Researcher: The target is a catechol 2,3-dioxygenase-like lactoylglutathione lyase family enzyme from Actinomycetes.

Target sequence: MSRLQLALNVADIDAAVEFYSTLFDTEPAKRRPGYANFAVDNPPLKLVLFENPEATGTLNHLGVERESMEEVEAQANRLEAAGLTLETEGDVVCCYARQDKHWITGPDGQRWENYVVLADAGAELEGRTTADLAVEPVGPTGACCAN

Starting minibinder sequence: GSDAEKIALKLLDLAEKEKDDSAIFAMLIIIAAISGDLPPDSEAYKRFEKIADEAEKKYAEDKKNPNITGFKALYSIFKSLR

Structure prediction before any mutation:
Amino acid sequence: MSRLQLALNVADIDAAVEFYSTLFDTEPAKRRPGYANFAVDNPPLKLVLFENPEATGTLNHLGVERESMEEVEAQANRLEAAGLTLETEGDVVCCYARQDKHWITGPDGQRWENYVVLADAGAELEGRTTADLAVEPVGPTGACCAN
Amino acid sequence: GSDAEKIALKLLDLAEKEKDDSAIFAMLIIIAAISGDLPPDSEAYKRFEKIADEAEKKYAEDKKNPNITGFKALYSIFKSLR
Repeated sequence: MSRLQLALNVADIDAAVEFYSTLFDTEPAKRRPGYANFAVDNPPLKLVLFENPEATGTLNHLGVERESMEEVEAQANRLEAAGLTLETEGDVVCCYARQDKHWITGPDGQRWENYVVLADAGAELEGRTTADLAVEPVGPTGACCAN
Repeated sequence: GSDAEKIALKLLDLAEKEKDDSAIFAMLIIIAAISGDLPPDSEAYKRFEKIADEAEKKYAEDKKNPNITGFKALYSIFKSLR
């Protein structure tokens, strides 16, 4: 089942986790310094929290968590056929860990992430932007690997 | 499903007491995100629709606040499904 994703900027990750754990009656699925997420089953929701004091109380981005790489690819193809411009994780996807996601920017600047959870790093980082994630440190430059 | 309804009602109560626009819209964004599970004849649905219609009208020209533009994007989806 696909889940709508909300990514929110919060002032204090600990206070936010306490509030949303109570609101949704659910413990975080993942928690790290400055980051947490909830995989809420009823109603279906992927809630992502970034500690970001410069943007406190704002929407970071939206998204849809898909069940498979095939679904992500199908949506990418459909959206390109409809004339939308897709942005992948820039050159990171080409050079590092495989990430099956793409971004779309809506008419008012809203960022939408269409993605599938990868078993390793992706499961911990779902819903984060490229700017919010450390680029996998192995790449020698910002460019895609020697294409 | 009543968990979406209970959550939405809690958020509506908080939003009605709130005076800060960013906080109000953060709550409305969450309600919109779970709104697919709100029965159309429920209190939560009717209250959400009323406050959302009023907010959309009042802030129709705001294109700079990400909470307002994000809310409008999600509410547009909600309206297309009703």

Modeller: All structures and effects on binding here are computed from a model's assessment of the interface, not measured.

Researcher: The binder's Thr69, in helix 4, rests against target Asp108 and hydrogen bonds to target Gln110. What does T69N do?

Modeller: Computed binding goes down sharply, and the binder can no longer be placed reliably. Asparagine is polar too, but it lacks threonine's methyl group and branching near the backbone, so shape may matter here.

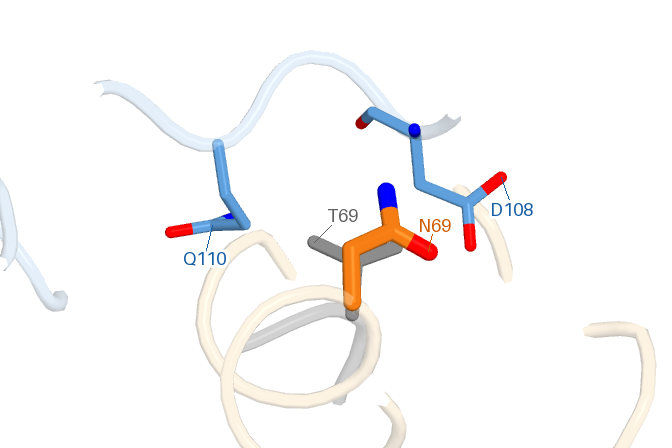
T69N overlaid on the earlier pose, with the old side chain gray, the new one orange, and target Asp108 and Gln110 blue. Dashes in these pictures mark polar contacts in a single prediction; only those that persist from model to model count as bonds in the text.

Researcher: In binder helix 2, Ala33 touches Leu4 and Leu6 on a target strand. How does A33L fare?

Modeller: It is predicted to bind far worse, with no dependable pose. The helix probably lies so close to the strand that a methyl group fits where leucine cannot.

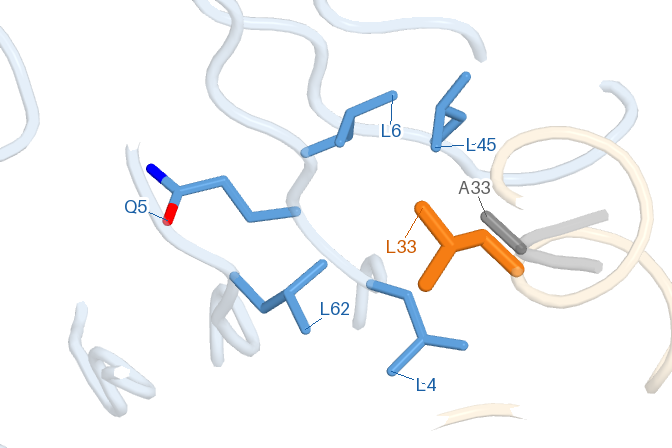
A33L near target Leu4, Leu6, Leu45 and Leu62.

Researcher: What about I30L, on the same helix? The isoleucine contacts target Leu6 and Tyr20.

Modeller: That variant is a poorer predicted binder. Leucine reaches the same target residues, so the contacts don't explain the drop. Isoleucine's branching may simply fit the space better.

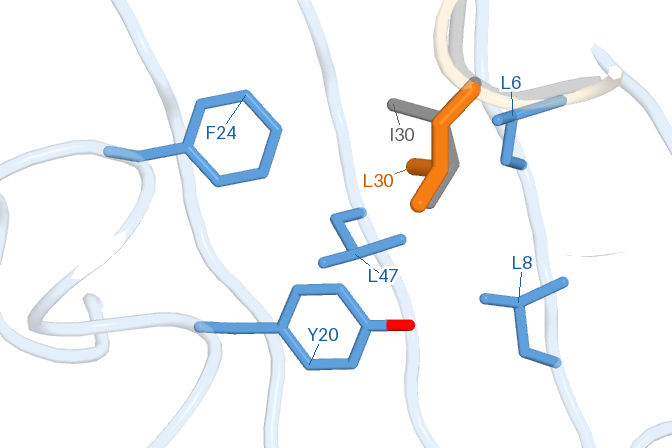
I30L among target Leu6, Leu8, Tyr20 and Phe24.

Researcher: Binder Asn67, in helix 4, hydrogen bonds to the target backbone at Gly57 and Leu59 and leans on Thr58 between them. Suppose N67K is paired with T69A, at the threonine facing target Asp108 and Gln110.

Modeller: The pair is expected to reduce affinity greatly, and the complex becomes uncertain. Lysine cannot reproduce an amide's hydrogen bonding, and alanine offers less surface than threonine. Either mutation, or both, could be responsible.

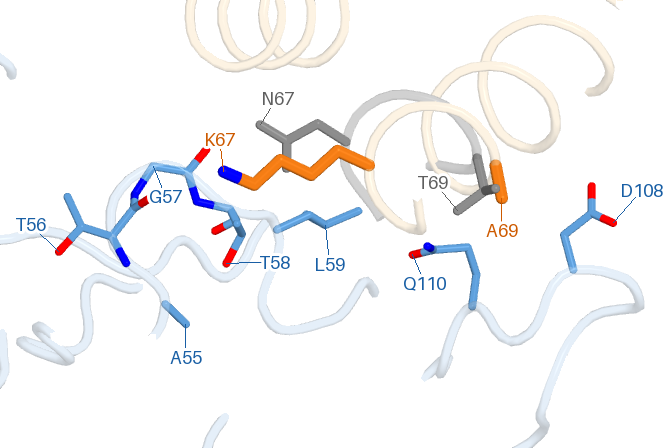
N67K and T69A overlaid on the earlier pose, with target Gly57, Thr58, Leu59, Asp108 and Gln110.

Researcher: Further along helix 4, binder Leu74 lies against target Leu4 and Leu62. What happens with L74V?

Modeller: It is predicted to be strongly deleterious, leaving no clear binding mode. Valine is hydrophobic but shorter, and likely falls short of those strand leucines.

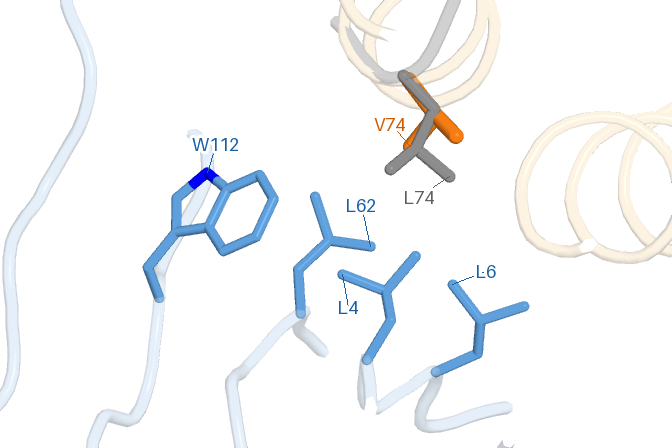
L74V facing target Leu4, Leu6, Leu62 and Trp112.

Researcher: And T69S, at the binder threonine that contacts target Asp108 and Gln110?

Modeller: Computed binding goes down. Serine only grazes both target residues despite keeping a hydroxyl, which suggests that threonine's methyl group helps seat the side chain.

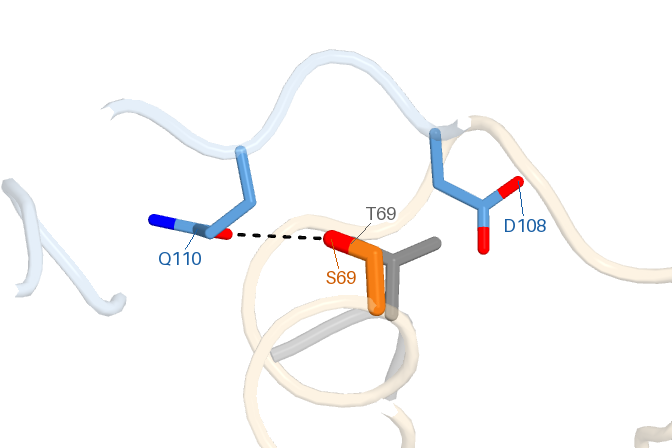
T69S beside target Asp108 and Gln110.

Researcher: Binder Ala33 meets target Leu4 and Leu6, while binder Ile77, in helix 4, meets target Trp112. How do A33G and I77V do together?

Modeller: They make a much poorer predicted binder, without a trustworthy pose. Both remove hydrophobic surface, and glycine can also loosen a helix, but their effects can't be separated.

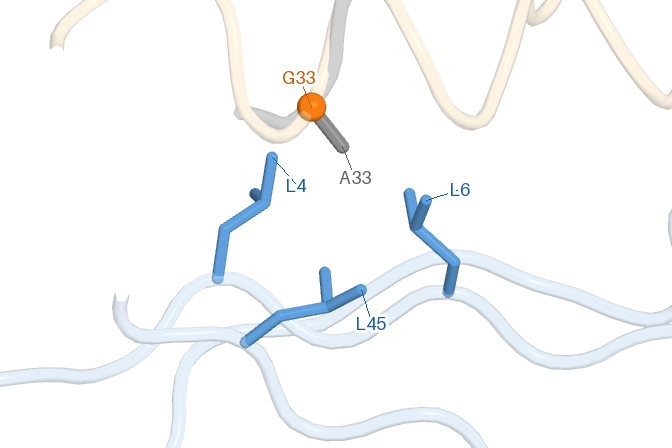
A33G near target Leu4, Leu6 and Leu45.

Researcher: Asp3, in binder helix 1, touches and hydrogen bonds to target Asn42. Asp37, in a binder loop, rests on target Pro43. What comes of D3T with D37I?

Modeller: Computed binding goes down steeply, so the starting sequence is still the best design so far. There is no reliable structure to explain why, and this variant alone can't show which mutation is responsible.

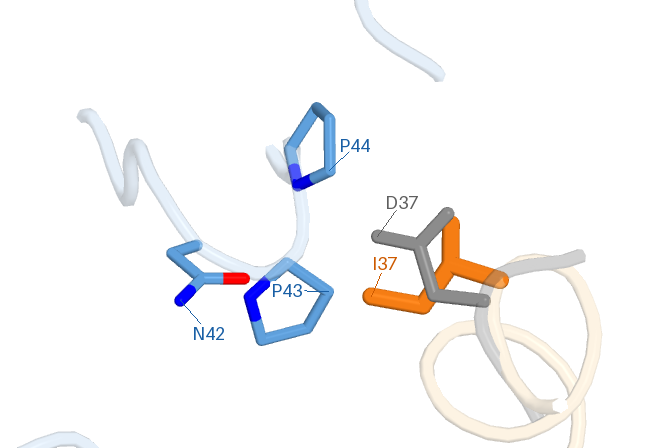
D37I overlaid on the earlier pose, with target Asn42, Pro43 and Pro44.

Researcher: Ser22, in binder helix 2, just brushes target Gly57. What does S22N do?

Modeller: It is predicted to bind better, and becomes the best design so far. The asparagine only skims target Gly57 and Thr58, so the contacts offer little explanation. A longer polar side chain may suit the edge of that loop.

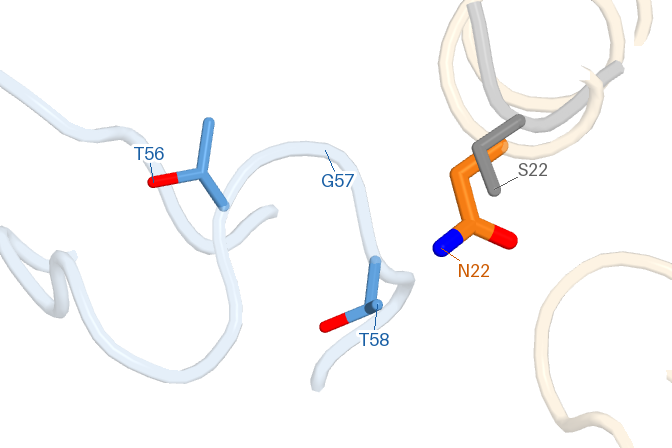
S22N beside target Thr56, Gly57 and Thr58.

Researcher: With S22N carried forward, what about L11F? That leucine, in binder helix 1, contacts Leu23 on a target helix.

Modeller: It is expected to reduce affinity substantially, and the binder's placement becomes doubtful. A rigid aromatic ring is probably too bulky for the space between the helices.

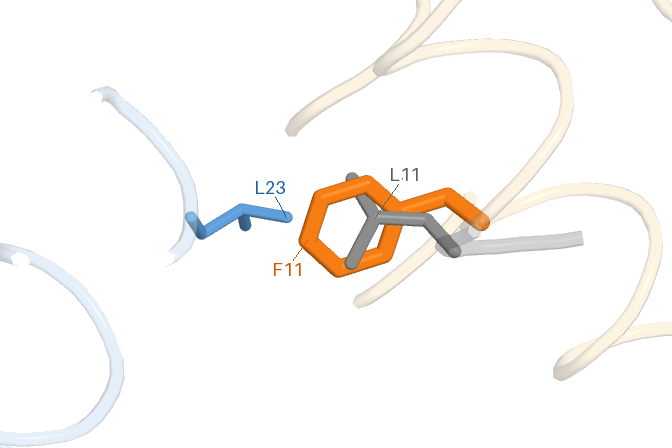
L11F next to target Leu23.

Researcher: How does D37I behave alone, replacing the binder aspartate that sits on target Pro43?

Modeller: It is predicted to be neutral and isn't kept. Isoleucine still touches that proline, and packing appears between binder Lys63 and target Asp108, and between binder Phe78 and target Leu4. This points to D3T, or the combination, as the cause of the earlier loss, although that variant also lacks S22N.

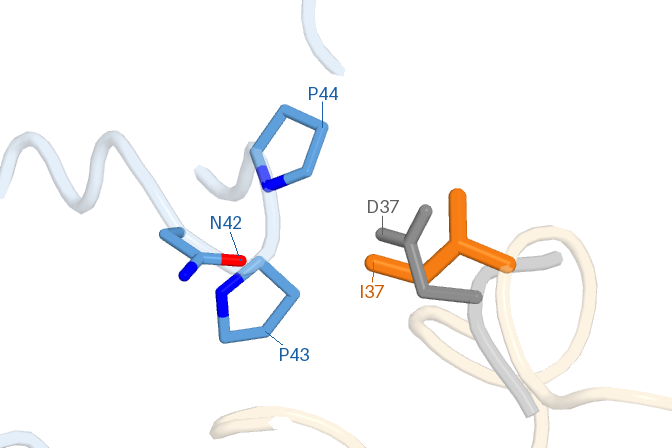
D37I beside target Asn42, Pro43 and Pro44.

Researcher: Consider S2D with I34A. Binder Ser2 is a loop residue with no consistent target contact, and binder Ile34, in helix 2, touches target Pro43 and Leu45.

Modeller: The variant is predicted to bind much worse, and no convincing complex emerges. Losing isoleucine's hydrophobic bulk is a plausible cause, but an effect of the added negative charge can't be excluded.

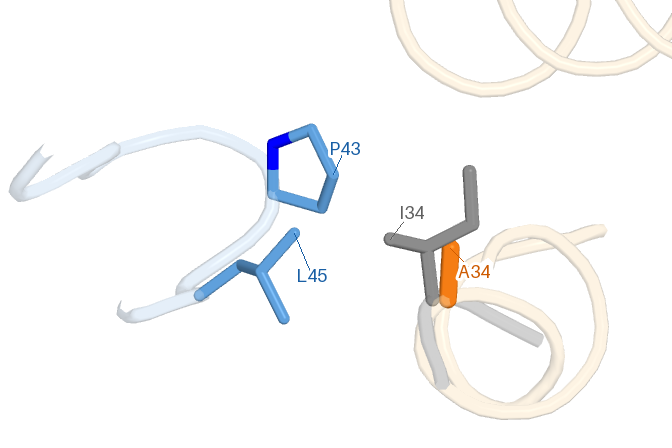
I34A overlaid on the earlier pose, with target Pro43 and Leu45.

Researcher: In the best design so far, binder Asp3 only grazes target Asn42 and Pro43, and binder Asp37 rests on that proline. What about D3K with D37Y?

Modeller: Computed binding goes up, and both mutations are carried forward. Binder Lys3 hydrogen bonds to the backbone of target Phe24 and lies against target Asn42, while binder Tyr37 covers target Pro43 and Pro44. Lysine's reach may help, and aromatic rings often stack well on prolines, but neither mutation can be credited alone.

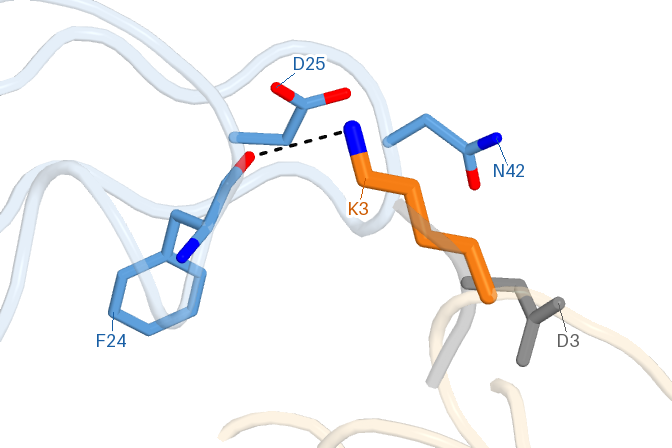
D3K near target Phe24, Asp25 and Asn42.

Researcher: Binder Ile7, in helix 1, contacts target Leu23 and Phe24. What if I7R comes with Y37L, replacing the tyrosine on target Pro43 and Pro44?

Modeller: Together they are predicted to be highly deleterious, with no settled pose. Arginine would push a charge into a hydrophobic patch, and leucine gives up the ring over the prolines. Both could contribute.

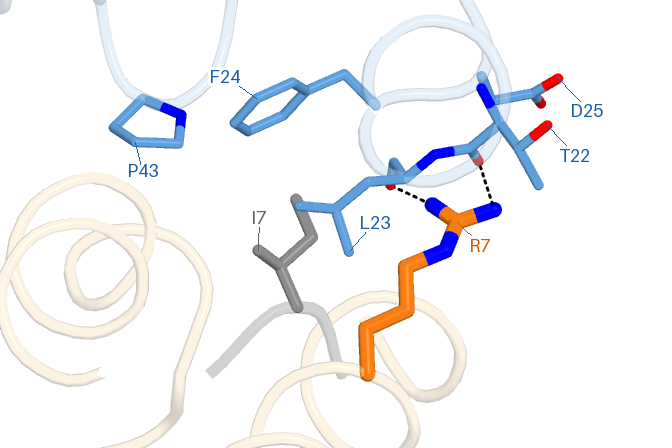
I7R among target Leu23, Phe24, Asp25 and Pro43.

Researcher: Back at binder Leu74, which touches target Leu4 and Leu62, how does L74N fare?

Modeller: It is a far poorer predicted binder, and its position on the target is unresolved. A polar amide is likely a bad match for those leucines. Taken with L74V, this suggests the site needs both reach and hydrophobicity.

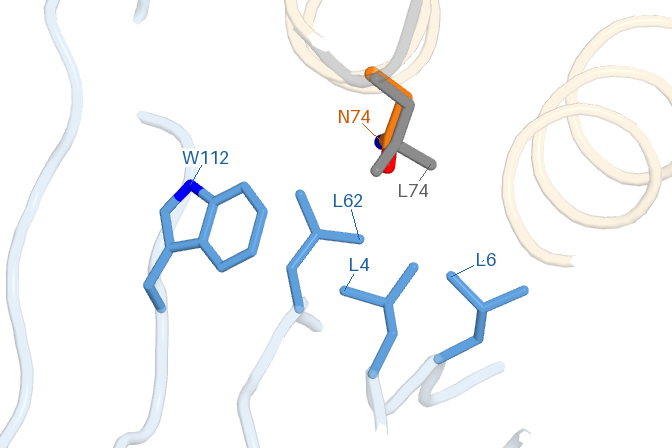
L74N overlaid on the earlier pose, with target Leu4, Leu6, Leu62 and Trp112.

Researcher: And I77L, where the binder's isoleucine leans on target Trp112?

Modeller: Computed binding stays about level, so isoleucine remains. Leucine makes no lasting target contact, while binder Phe78 picks up target Leu4. Those changes may offset each other, or the tryptophan contact may contribute little.

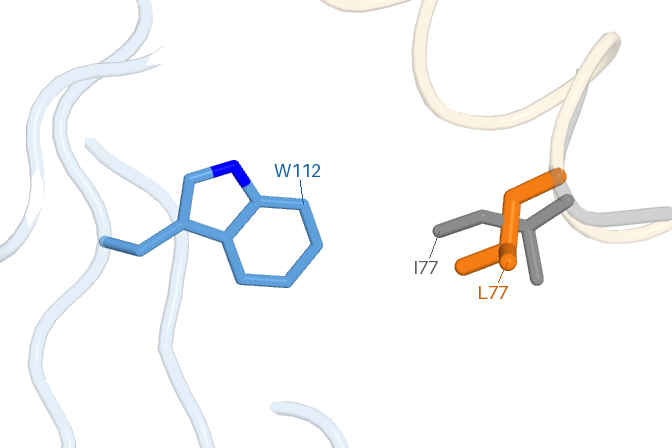
I77L beside target Trp112.

Researcher: In the best design so far, binder Ile34 touches target Pro43. What happens with I34L?

Modeller: It is predicted to be neutral and isn't carried forward. Leucine touches target Pro43 and Leu45, binder Phe78 gains target Leu4, and binder Ile30 loses target Leu8. Hydrophobic bulk probably matters more here than exact branching.

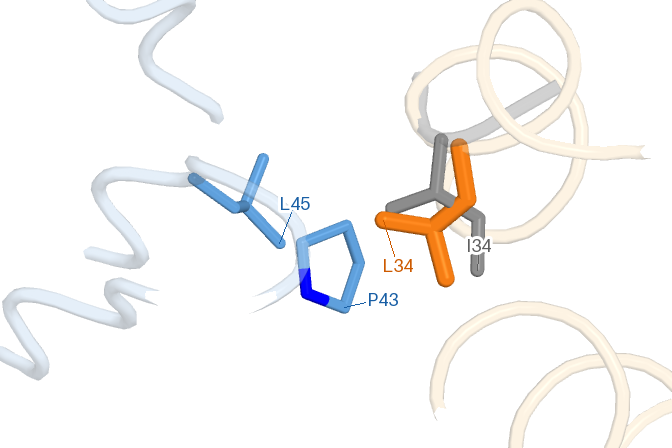
I34L beside target Pro43 and Leu45.

Researcher: Leu14, in binder helix 1, touches Phe19 on the target helix. What does L14Y do?

Modeller: It is expected to leave affinity about the same and isn't adopted. Tyrosine keeps the phenylalanine contact, and binder Phe78 again meets target Leu4. The position seems to have room for either an aliphatic or an aromatic side chain.

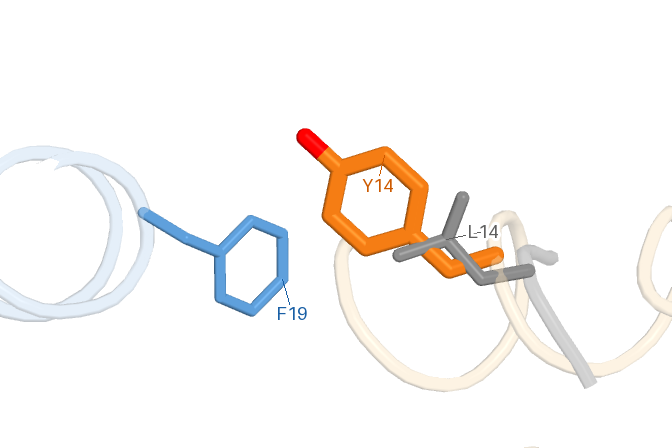
L14Y beside target Phe19.

Researcher: Ala26, in binder helix 2, lightly touches target Gly57. How does A26L fare?

Modeller: It is predicted to be beneficial and is kept. Leucine lies against target Gly57 and Leu59, probably filling space that alanine leaves open. Binder Ala73 also gains contact with target Gln110, while binder Ile30 loses target Leu8 and binder Thr69 loses its hydrogen bond to target Gln110. That bond therefore appears dispensable.

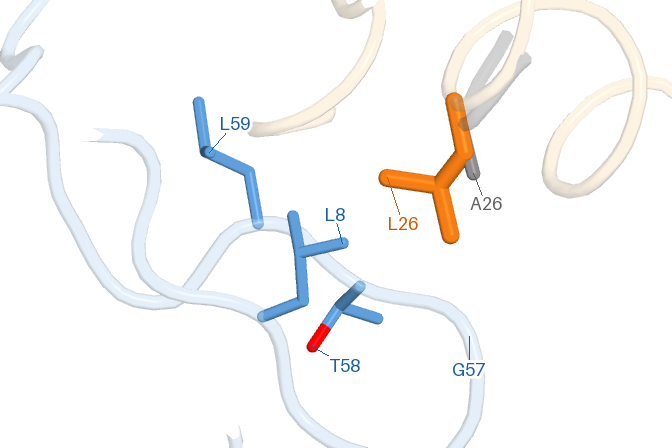
A26L near target Leu8, Gly57, Thr58 and Leu59.

Researcher: Which design is best overall?

Modeller: The one carrying D3K, S22N, A26L and D37Y. It is predicted to bind far better than the start, with a confidently modelled interface.

Its sequence: GSKAEKIALKLLDLAEKEKDDNAIFLMLIIIAAISGYLPPDSEAYKRFEKIADEAEKKYAEDKKNPNITGFKALYSIFKSLR

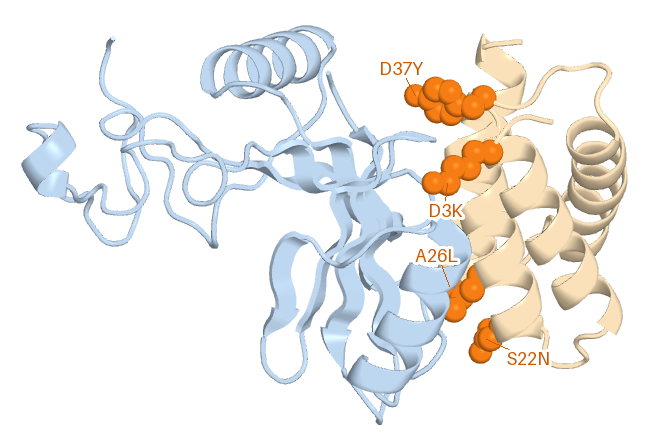
The whole final complex, with the target pale blue, the binder pale orange, and side chains that differ from the start as orange spheres.

Researcher: What does this target want from a binder?

Modeller: The predictions favor a closely fitted hydrophobic center. Over target Leu4, Leu6, Tyr20 and Leu62, the binder does best with a small Ala33, a branched Ile30 and a full-length Leu74. Binder Ile7 and Leu11 supply aliphatic surface against the target helix around Leu23, and binder position 34 accepts isoleucine or leucine beside target Pro43.

Around that center, they favor binder Leu26 against target Gly57 and Leu59, with binder Asn22 nearby and binder Asn67 bonding to that loop's backbone. Binder Thr69 suits target Asp108 better than serine or asparagine does. Binder Lys3 and Tyr37 are favored as a pair: in the final model the lysine forms a salt bridge with target Asp25, and the tyrosine covers target Pro43 and Pro44.

The predictions argue against extra bulk at binder positions 11 and 33, and against a shorter or polar side chain at 74. Less certainly, because those mutations come in pairs, they also disfavor charge at 7, lysine at 67 and trimming at 33 or 34.